The polyhydroxyalkanoate synthesis regulator from Planctomycetota offers a binder a long, mostly helical site in which hydrophobic side chains are interspersed with charged ones. The chemical problem is to cover the nonpolar surface while leaving each charge either a partner or access to water. Structures and outcomes here are computed rather than measured, so every effect on binding is a prediction.

The target sequence: MVTDFINKVINLGFGALLITKENIEEVIDDMVKKGEIKKEEAKAQANELFKKVLSSKQELESKIEKIVENALHKLDIPTRKELQQMQKKLDEIIKRMEAREDQT

The starting design, a 90-residue minibinder with three helices: SNEEIEKAFEEFIQKAFKLAVEKIAEEYKELGGDIKKMLEVYERVEEILYVAIEVALLVKIFAQAGLLSLEEAKELFEKILKKQEEELNQ

Predicted complex (target, then binder):
């Protein structure tokens, strides 16, 4: 069942999730065996679902970063990019201090 | 309906973002001056959030295709949120 597949994904933990065409095909094949989907439609439906997952994932990923950044800015919390820039500047300062010691 | 499924997914998204932002804010309160540790917090929190949203997207797309009922999708969204919270608190 689709719910059993999704529950398995949740229970295996988030690090084991793979949304692949093959995983979707396995779910669709199970539904063919149970008479919920015609065998001749299985491959086309799995393909369509996989394409929808990919396109929706790309759209969401671009939105997620902006929404999280906006929420953090409202709380006056630096974003990951801002922290990375701060780390880079600190590394540059340390490098200059080490070079100065070598010259003295 | 597809509109009801989309609404349930949007409610999931708001809750998933809230969990992630609250965790980052909690860690920042304790670690704010430690840039390297905060970058590690970001990496962990964002990875957990992206995976939670990816699984929920799978739920939404299957429900919109008629392979899950609205009620089943709502139950799965809640399970995903619980798992996200557990992963954040490990």
């Amino acid at each position: 069942m689709v719910t059993d597949f999704i529950n398995k994904v949740i229970n295996l933990g988030f690090g084991a999730l793979l949304i692949t065409k093959e995983n979707i095909e396995e779910v669709i094949d199970d539904m063919v065996k149970k008479g919920e989907i015609k065998k001749e439609e299985a491959k086309a439906q799995a393909n369509e679902l996989f394409k929808k997952v990919l396109s929706s994932k790309q759209e969401l990923e671009s939105k997620i970063e902006k929404i999280v950044e906006n929420a953090l800015h409202k709380l006056d919390i630096p974003t990951r990019k801002e922290l990375q820039q701060m780390q880079k500047k600190l590394d540059e300062i340390i490098k200059r201090m080490e070079a100065r010691e070598d010259q003295t | 309906s597809n509109e009801e499924i989309e609404k349930a997914f949007e409610e999931f998204i708001q809750k998933a973002f809230k969990l992630a932002v609250e965790k980052i804010a909690e860690e920042y309160k304790e670690l704010g001056g430690d840039i390297k540790k905060m970058l590690e917090v970001y990496e962990r929190v964002e990875e957990i959030l992206y995976v939670a949203i990816e699984v929920a997207l799978l739920v939404k797309i299957f429900a919109q295709a008629g392979l899950l009922s609205l009620e089943e999708a709502k139950e799965l969204f809640e399970k995903i949120l619980k798992k996200q919270e557990e992963e954040l608190n490990q």

The binder's first helix lies along the target from Leu60 to Pro78, and its third helix meets the target's N-terminal stretch. Its second helix spans the site, from the target's Arg80 and Leu83 at one end to Ile6 and Leu49 at the other. Each variant is made from the best design so far and compared with it.

With aspartate in place of Ala65, at the end of the binder's second helix, predicted binding is unchanged. The alanine only grazes the target's Gln45 and Leu49, whereas the aspartate rests against Leu49 and forms a salt bridge with the target's Lys52. The new ion pair may only just repay the cost of taking water away from a carboxylate. The mutation is not kept.

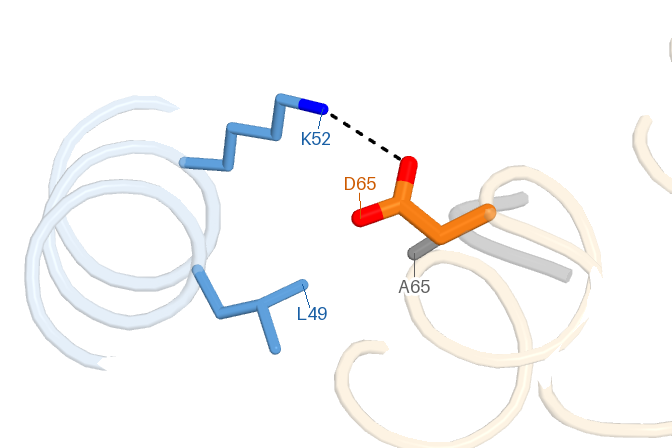
Aspartate in place of Ala65, with the old side chain in gray, the new one in orange, and the target's Leu49 and Lys52 in blue. The close-ups each come from a single predicted structure, whose polar contacts are dashed; the description keeps to bonds found in a majority of the models.

Aspartate in place of Met38, early in the second helix, is predicted to be tolerated. Neither side chain does more than brush the target's Leu83, so there is probably little direct packing to lose. Elsewhere, binder Tyr42 loses contact with target Leu72, and binder Val55 with target Leu17, at no evident cost. Methionine stays.

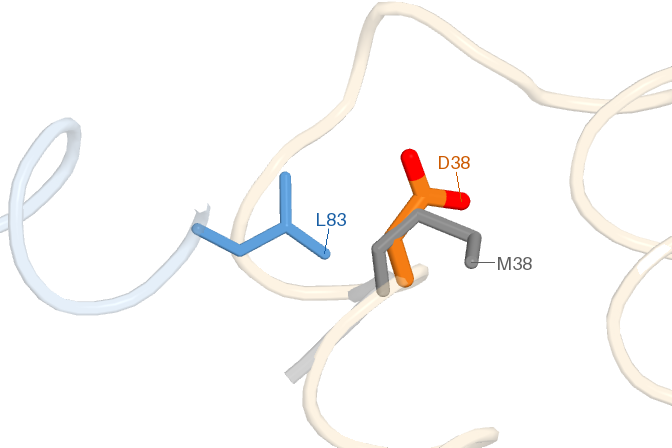
Aspartate in place of Met38, shown with the target's Leu83.

Serine in place of Val55, in the second helix, leaves predicted binding about the same. The valine packs against the target's Val9 and Leu17, while the small, polar serine scarcely reaches Ile10. Neighboring contacts shift and may compensate: binder Val51 gains target Gly13, binder Leu58 picks up target Val9, and binder Leu68 trades target Thr3 for Ile6. The serine is not carried forward.

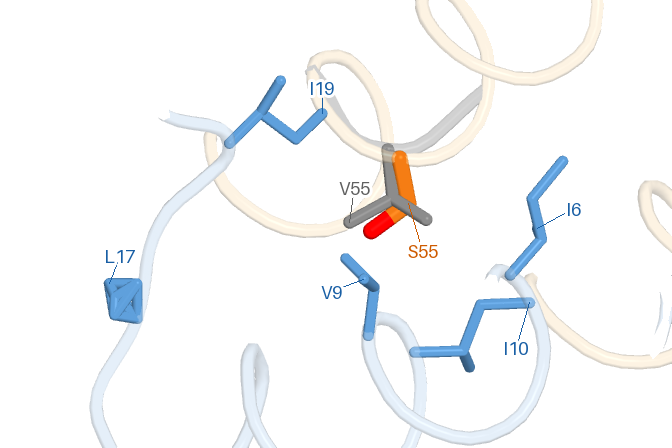
Serine in place of Val55, among the target's Ile6, Val9, Ile10, Leu17 and Ile19.

The next variant combines histidine in place of Tyr50, in the second helix, with phenylalanine in place of Leu67, in the following loop, and is expected neither to help nor to hurt. Binder position 50 exchanges its contact with target Ile64 for one with Glu61. The phenylalanine keeps the leucine's contact with target Met31 and also reaches Ile37 and Leu49. The effects could cancel or could both be small, and neither mutation is retained.

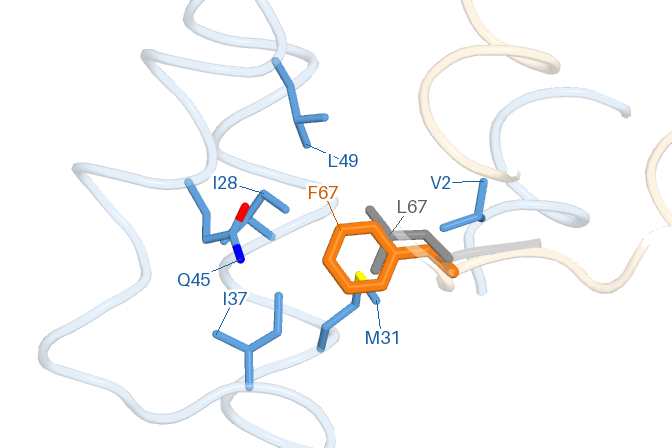
Phenylalanine in place of Leu67, with the target's Val2, Ile28, Met31, Ile37, Gln45 and Leu49.

Histidine in place of Ile35, near the start of the second helix, performs on a par with the best design so far in silico. The isoleucine touches the target's Leu83, Met86 and Gln87, and the histidine keeps all but Gln87. Farther along, binder Tyr50 gains contact with target Glu61. The imidazole ring seems an adequate cover for this patch but offers no advantage, so the starting design stands.

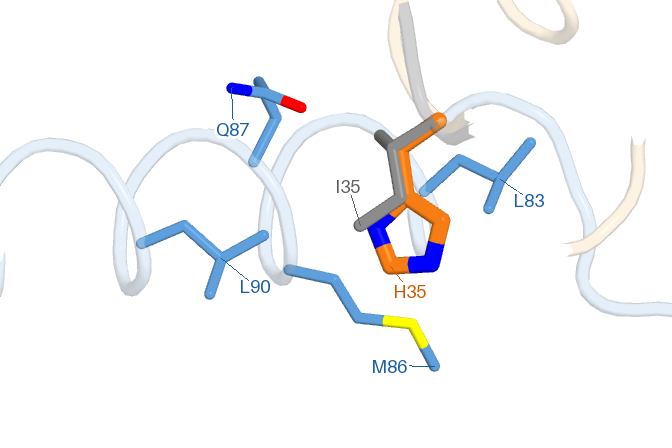
Histidine in place of Ile35, beside the target's Leu83, Met86, Gln87 and Leu90.

Aspartate in place of Glu46, in the second helix, is predicted to be advantageous. The glutamate both lies against the target's Arg80 and forms a salt bridge with it. Aspartate, shorter by a methylene group, keeps the salt bridge without the packing. Meanwhile binder Tyr50 gains target Glu61, and binder Val55 loses target Leu17. One plausible reading is that the shorter acid holds the same charge pair while giving up less conformational freedom. This variant becomes the best design so far.

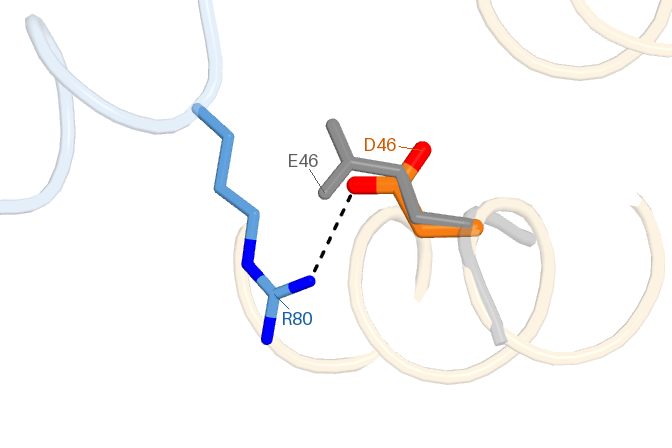
Aspartate in place of Glu46, with the target's Arg80.

On that background, glycine in place of Val51 together with isoleucine in place of Leu58 improves predicted binding. Both lie in the second helix. The valine presses on the target's Phe14, which the glycine hardly touches, and binder position 58 keeps target Ile19 while exchanging Ile24 for Val53. Packing around target Phe14 is reorganized: binder Ile48 leaves the ring, binder Val55 and Ile80 meet it, and binder Glu87 reaches the adjacent target Gly13.

Glycine usually destabilizes a helix, but here the space it opens may let the ring settle between the second and third helices. The branched isoleucine could also fit its surroundings better, and neither mutation can be credited alone. Both are carried forward with Asp46.

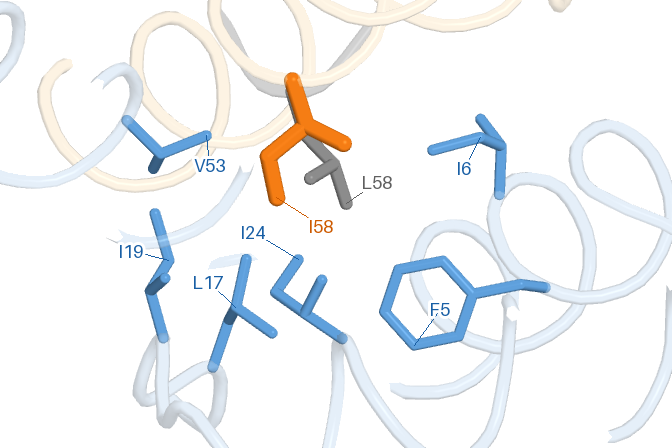
Isoleucine in place of Leu58, among the target's Phe5, Ile6, Leu17, Ile19, Ile24 and Val53.

A variant with glutamate in place of Leu39, in the second helix, and glutamate in place of Lys83, in the third, underperforms in silico. The leucine covers the target's Leu83 and Gln84. Its replacement instead lies against target Arg80, forms a salt bridge with it and hydrogen-bonds to Gln84. At binder position 83, either side chain touches target Ile10 and Phe14, and elsewhere binder Leu76 gains target Thr3.

The new polar bonds may not make up for uncovering a hydrophobic residue, especially as Arg80 already has a partner in binder Asp46. The charge reversal on the third helix could equally be responsible. Both mutations are dropped.

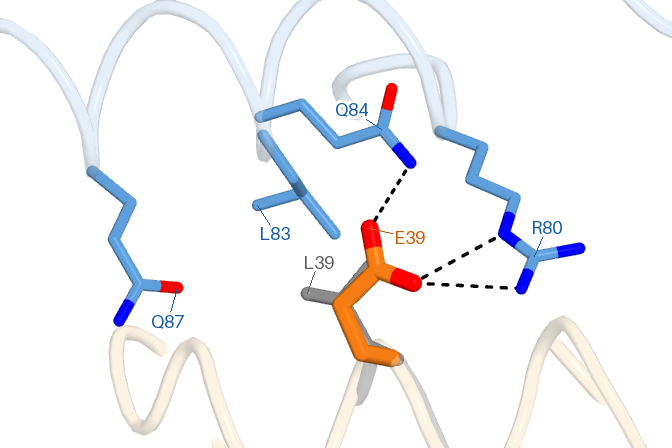
Glutamate in place of Leu39, with the target's Arg80, Leu83, Gln84 and Gln87.

Glutamine in place of Glu47 and leucine in place of Val59, both in the second helix, are together predicted to be tolerated. Binder position 47 stays against target Gly15, and position 59 against target Ile6, while binder Leu76 gains target Thr3. These conservative replacements appear to do the same jobs as the originals, and they are not adopted.

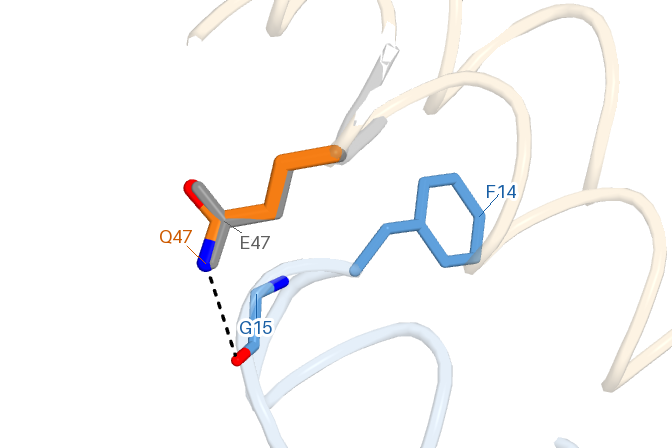
Glutamine in place of Glu47, near the target's Phe14 and Gly15.

Histidine in place of Phe17, in the first helix, is expected to help. The phenylalanine contacts the target's Ile64 and Ile67, and the histidine keeps only Ile67. New contacts appear along the same helix, however: binder Glu10 forms a salt bridge with target Lys63, binder Ile13 meets target Ile64, and binder Val21 reaches target Val68. The smaller ring may allow the helix as a whole to seat more closely. His17 joins Asp46, Gly51 and Ile58 in the best design so far.

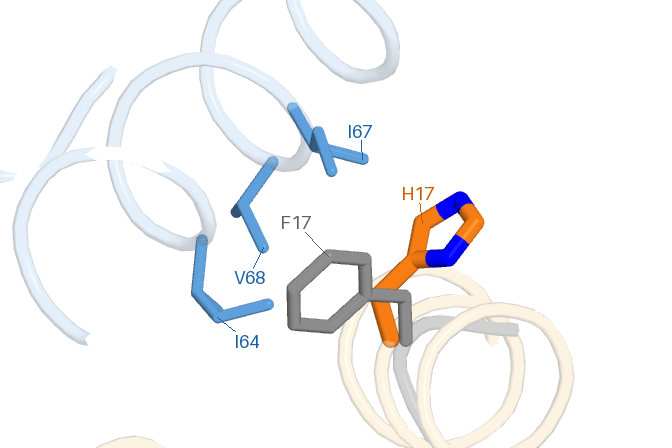
Histidine in place of Phe17, with the target's Ile64, Ile67 and Val68.

Predicted binding is unchanged by lysine in place of Glu85, in the third helix. Neither residue makes lasting contact with the target, which probably explains why even a reversed charge matters so little. The glutamate remains.

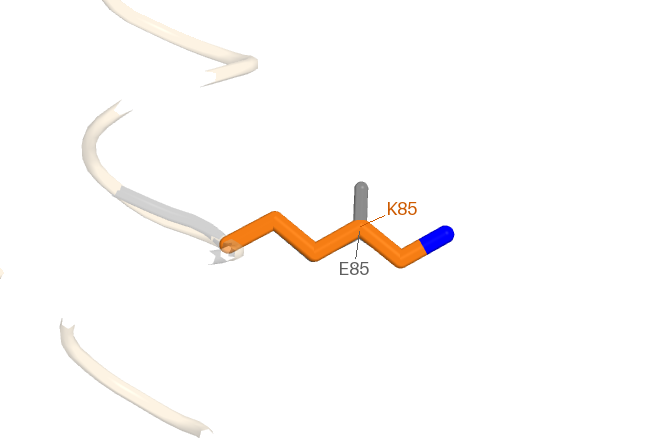
Lysine in place of Glu85, with no target residue close enough to draw.

Lysine in place of Glu27, late in the first helix, is expected to be neutral. This position has no stable partner on the target before or after. Binder Leu67 gains a contact with target Ile37 far from the mutation, without apparent benefit, and the variant is set aside.

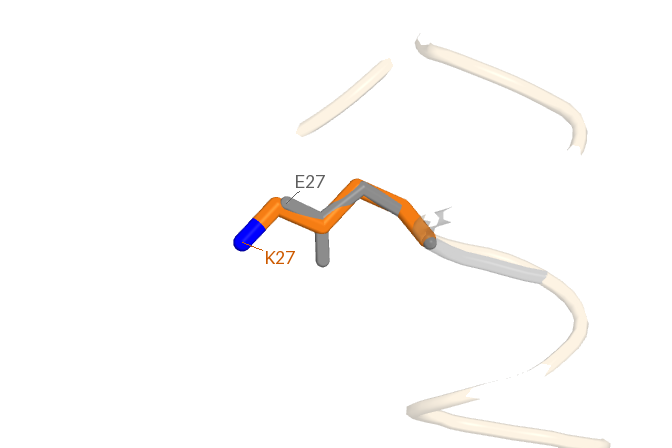
Lysine in place of Glu27, with no target residue near enough to appear.

When lysine in place of Glu27 is paired with alanine in place of Ile53, in the second helix, predicted binding stays about level. The lysine again stays clear of the target. The isoleucine packs against target Leu60 and Ile64, which the alanine only skims, but binder Ile13 gains contact with Leu60 and may partly make up the loss. Neither mutation is kept.

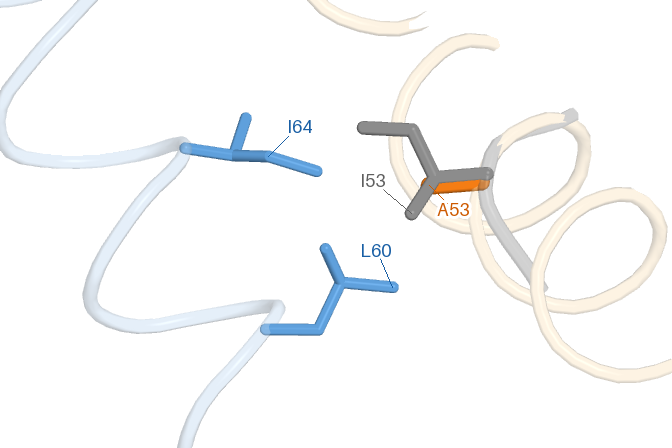
Alanine in place of Ile53, shown with the target's Leu60 and Ile64.

Glutamate in place of Lys74, in the third helix, is predicted to be tolerated. Neither side chain engages the target consistently, so there seems to be no interaction to gain or lose. The design keeps its lysine.

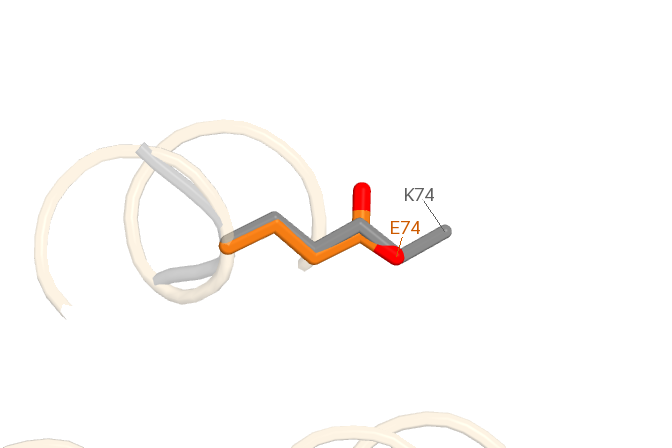
Glutamate in place of Lys74, with no target residue within drawing distance.

Methionine in place of Ile58, in the second helix, roughly matches the best design so far in silico. It keeps the isoleucine's contact with target Ile19 and exchanges Val53 for Phe5. Binder Leu57 takes over target Val53, and binder Val55 gains target Val9. This hydrophobic cluster seems able to repack around side chains of different shapes. Isoleucine is retained.

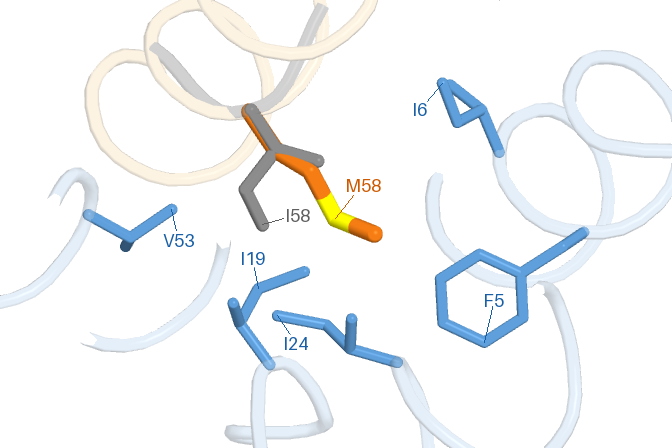
Methionine in place of Ile58, among the target's Phe5, Ile6, Ile19, Ile24 and Val53.

Arginine in place of Lys36, near the start of the second helix, makes no clear difference to predicted binding. Both side chains are positive and make only glancing contact with target Gln87, so the guanidinium group apparently finds nothing new to hold. The mutation is not taken up.

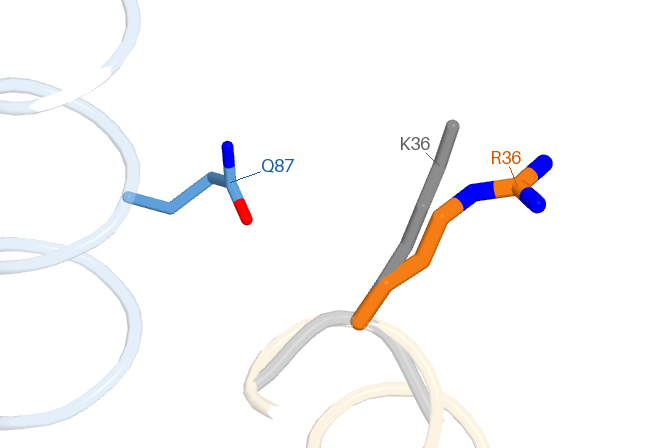
Arginine in place of Lys36, beside the target's Gln87.

The best design overall carries histidine in place of Phe17, aspartate in place of Glu46, glycine in place of Val51 and isoleucine in place of Leu58. It outperforms the starting design in silico by a wide margin, and its interface is modeled with confidence.

Its sequence: SNEEIEKAFEEFIQKAHKLAVEKIAEEYKELGGDIKKMLEVYERVDEILYGAIEVALIVKIFAQAGLLSLEEAKELFEKILKKQEEELNQ

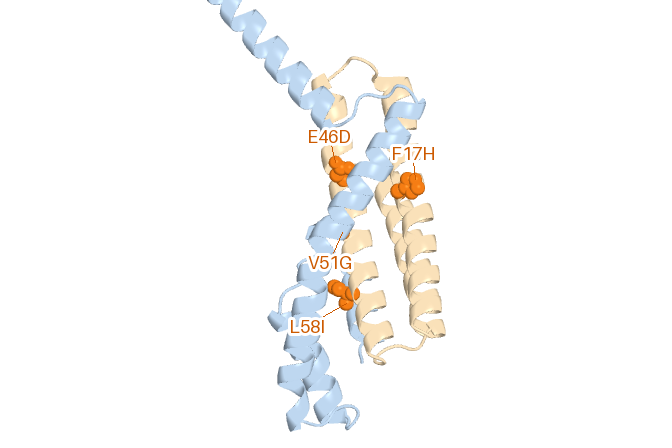
The whole final complex, with the target in pale blue, the binder in pale orange and the side chains that differ from the start as orange spheres.

For this target, the predictions favor an extended hydrophobic face with a few matched charges. On the binder's first helix, Phe9, Ile13, Val21, Ile24 and Tyr28 follow the target from Leu60 to Pro78, and histidine is preferred to phenylalanine at position 17. On the second helix, Leu39 and Tyr42 cover target Leu83, and the tyrosine also hydrogen-bonds to the backbone of target Pro78. Farther along, nonpolar binder residues Leu57, Ile58, Ile61 and Phe62 meet the target's Ile19, Leu49, Val53 and their neighbors, with methionine serving about as well at position 58. Binder Ala52, Val55, Ile80 and Lys83 surround target Phe14 in the arrangement that comes with the Gly51 and Ile58 pair. Acids at binder positions 10, 46 and 54 pair with target Lys63, Arg80 and Lys57 respectively, with aspartate preferred to glutamate at 46. Many of these positions are never varied, so their roles rest on modeled contacts alone.

The combination to avoid, according to the predictions, is glutamate at both binder positions 39 and 83, where the original side chains lie against hydrophobic target residues. Little is expected from reversing charges away from the interface, and an added salt bridge does not by itself ensure a gain. The favored designs keep the nonpolar surface covered and the charges paired, using side chains that seem to leave their neighbors room to reach the target.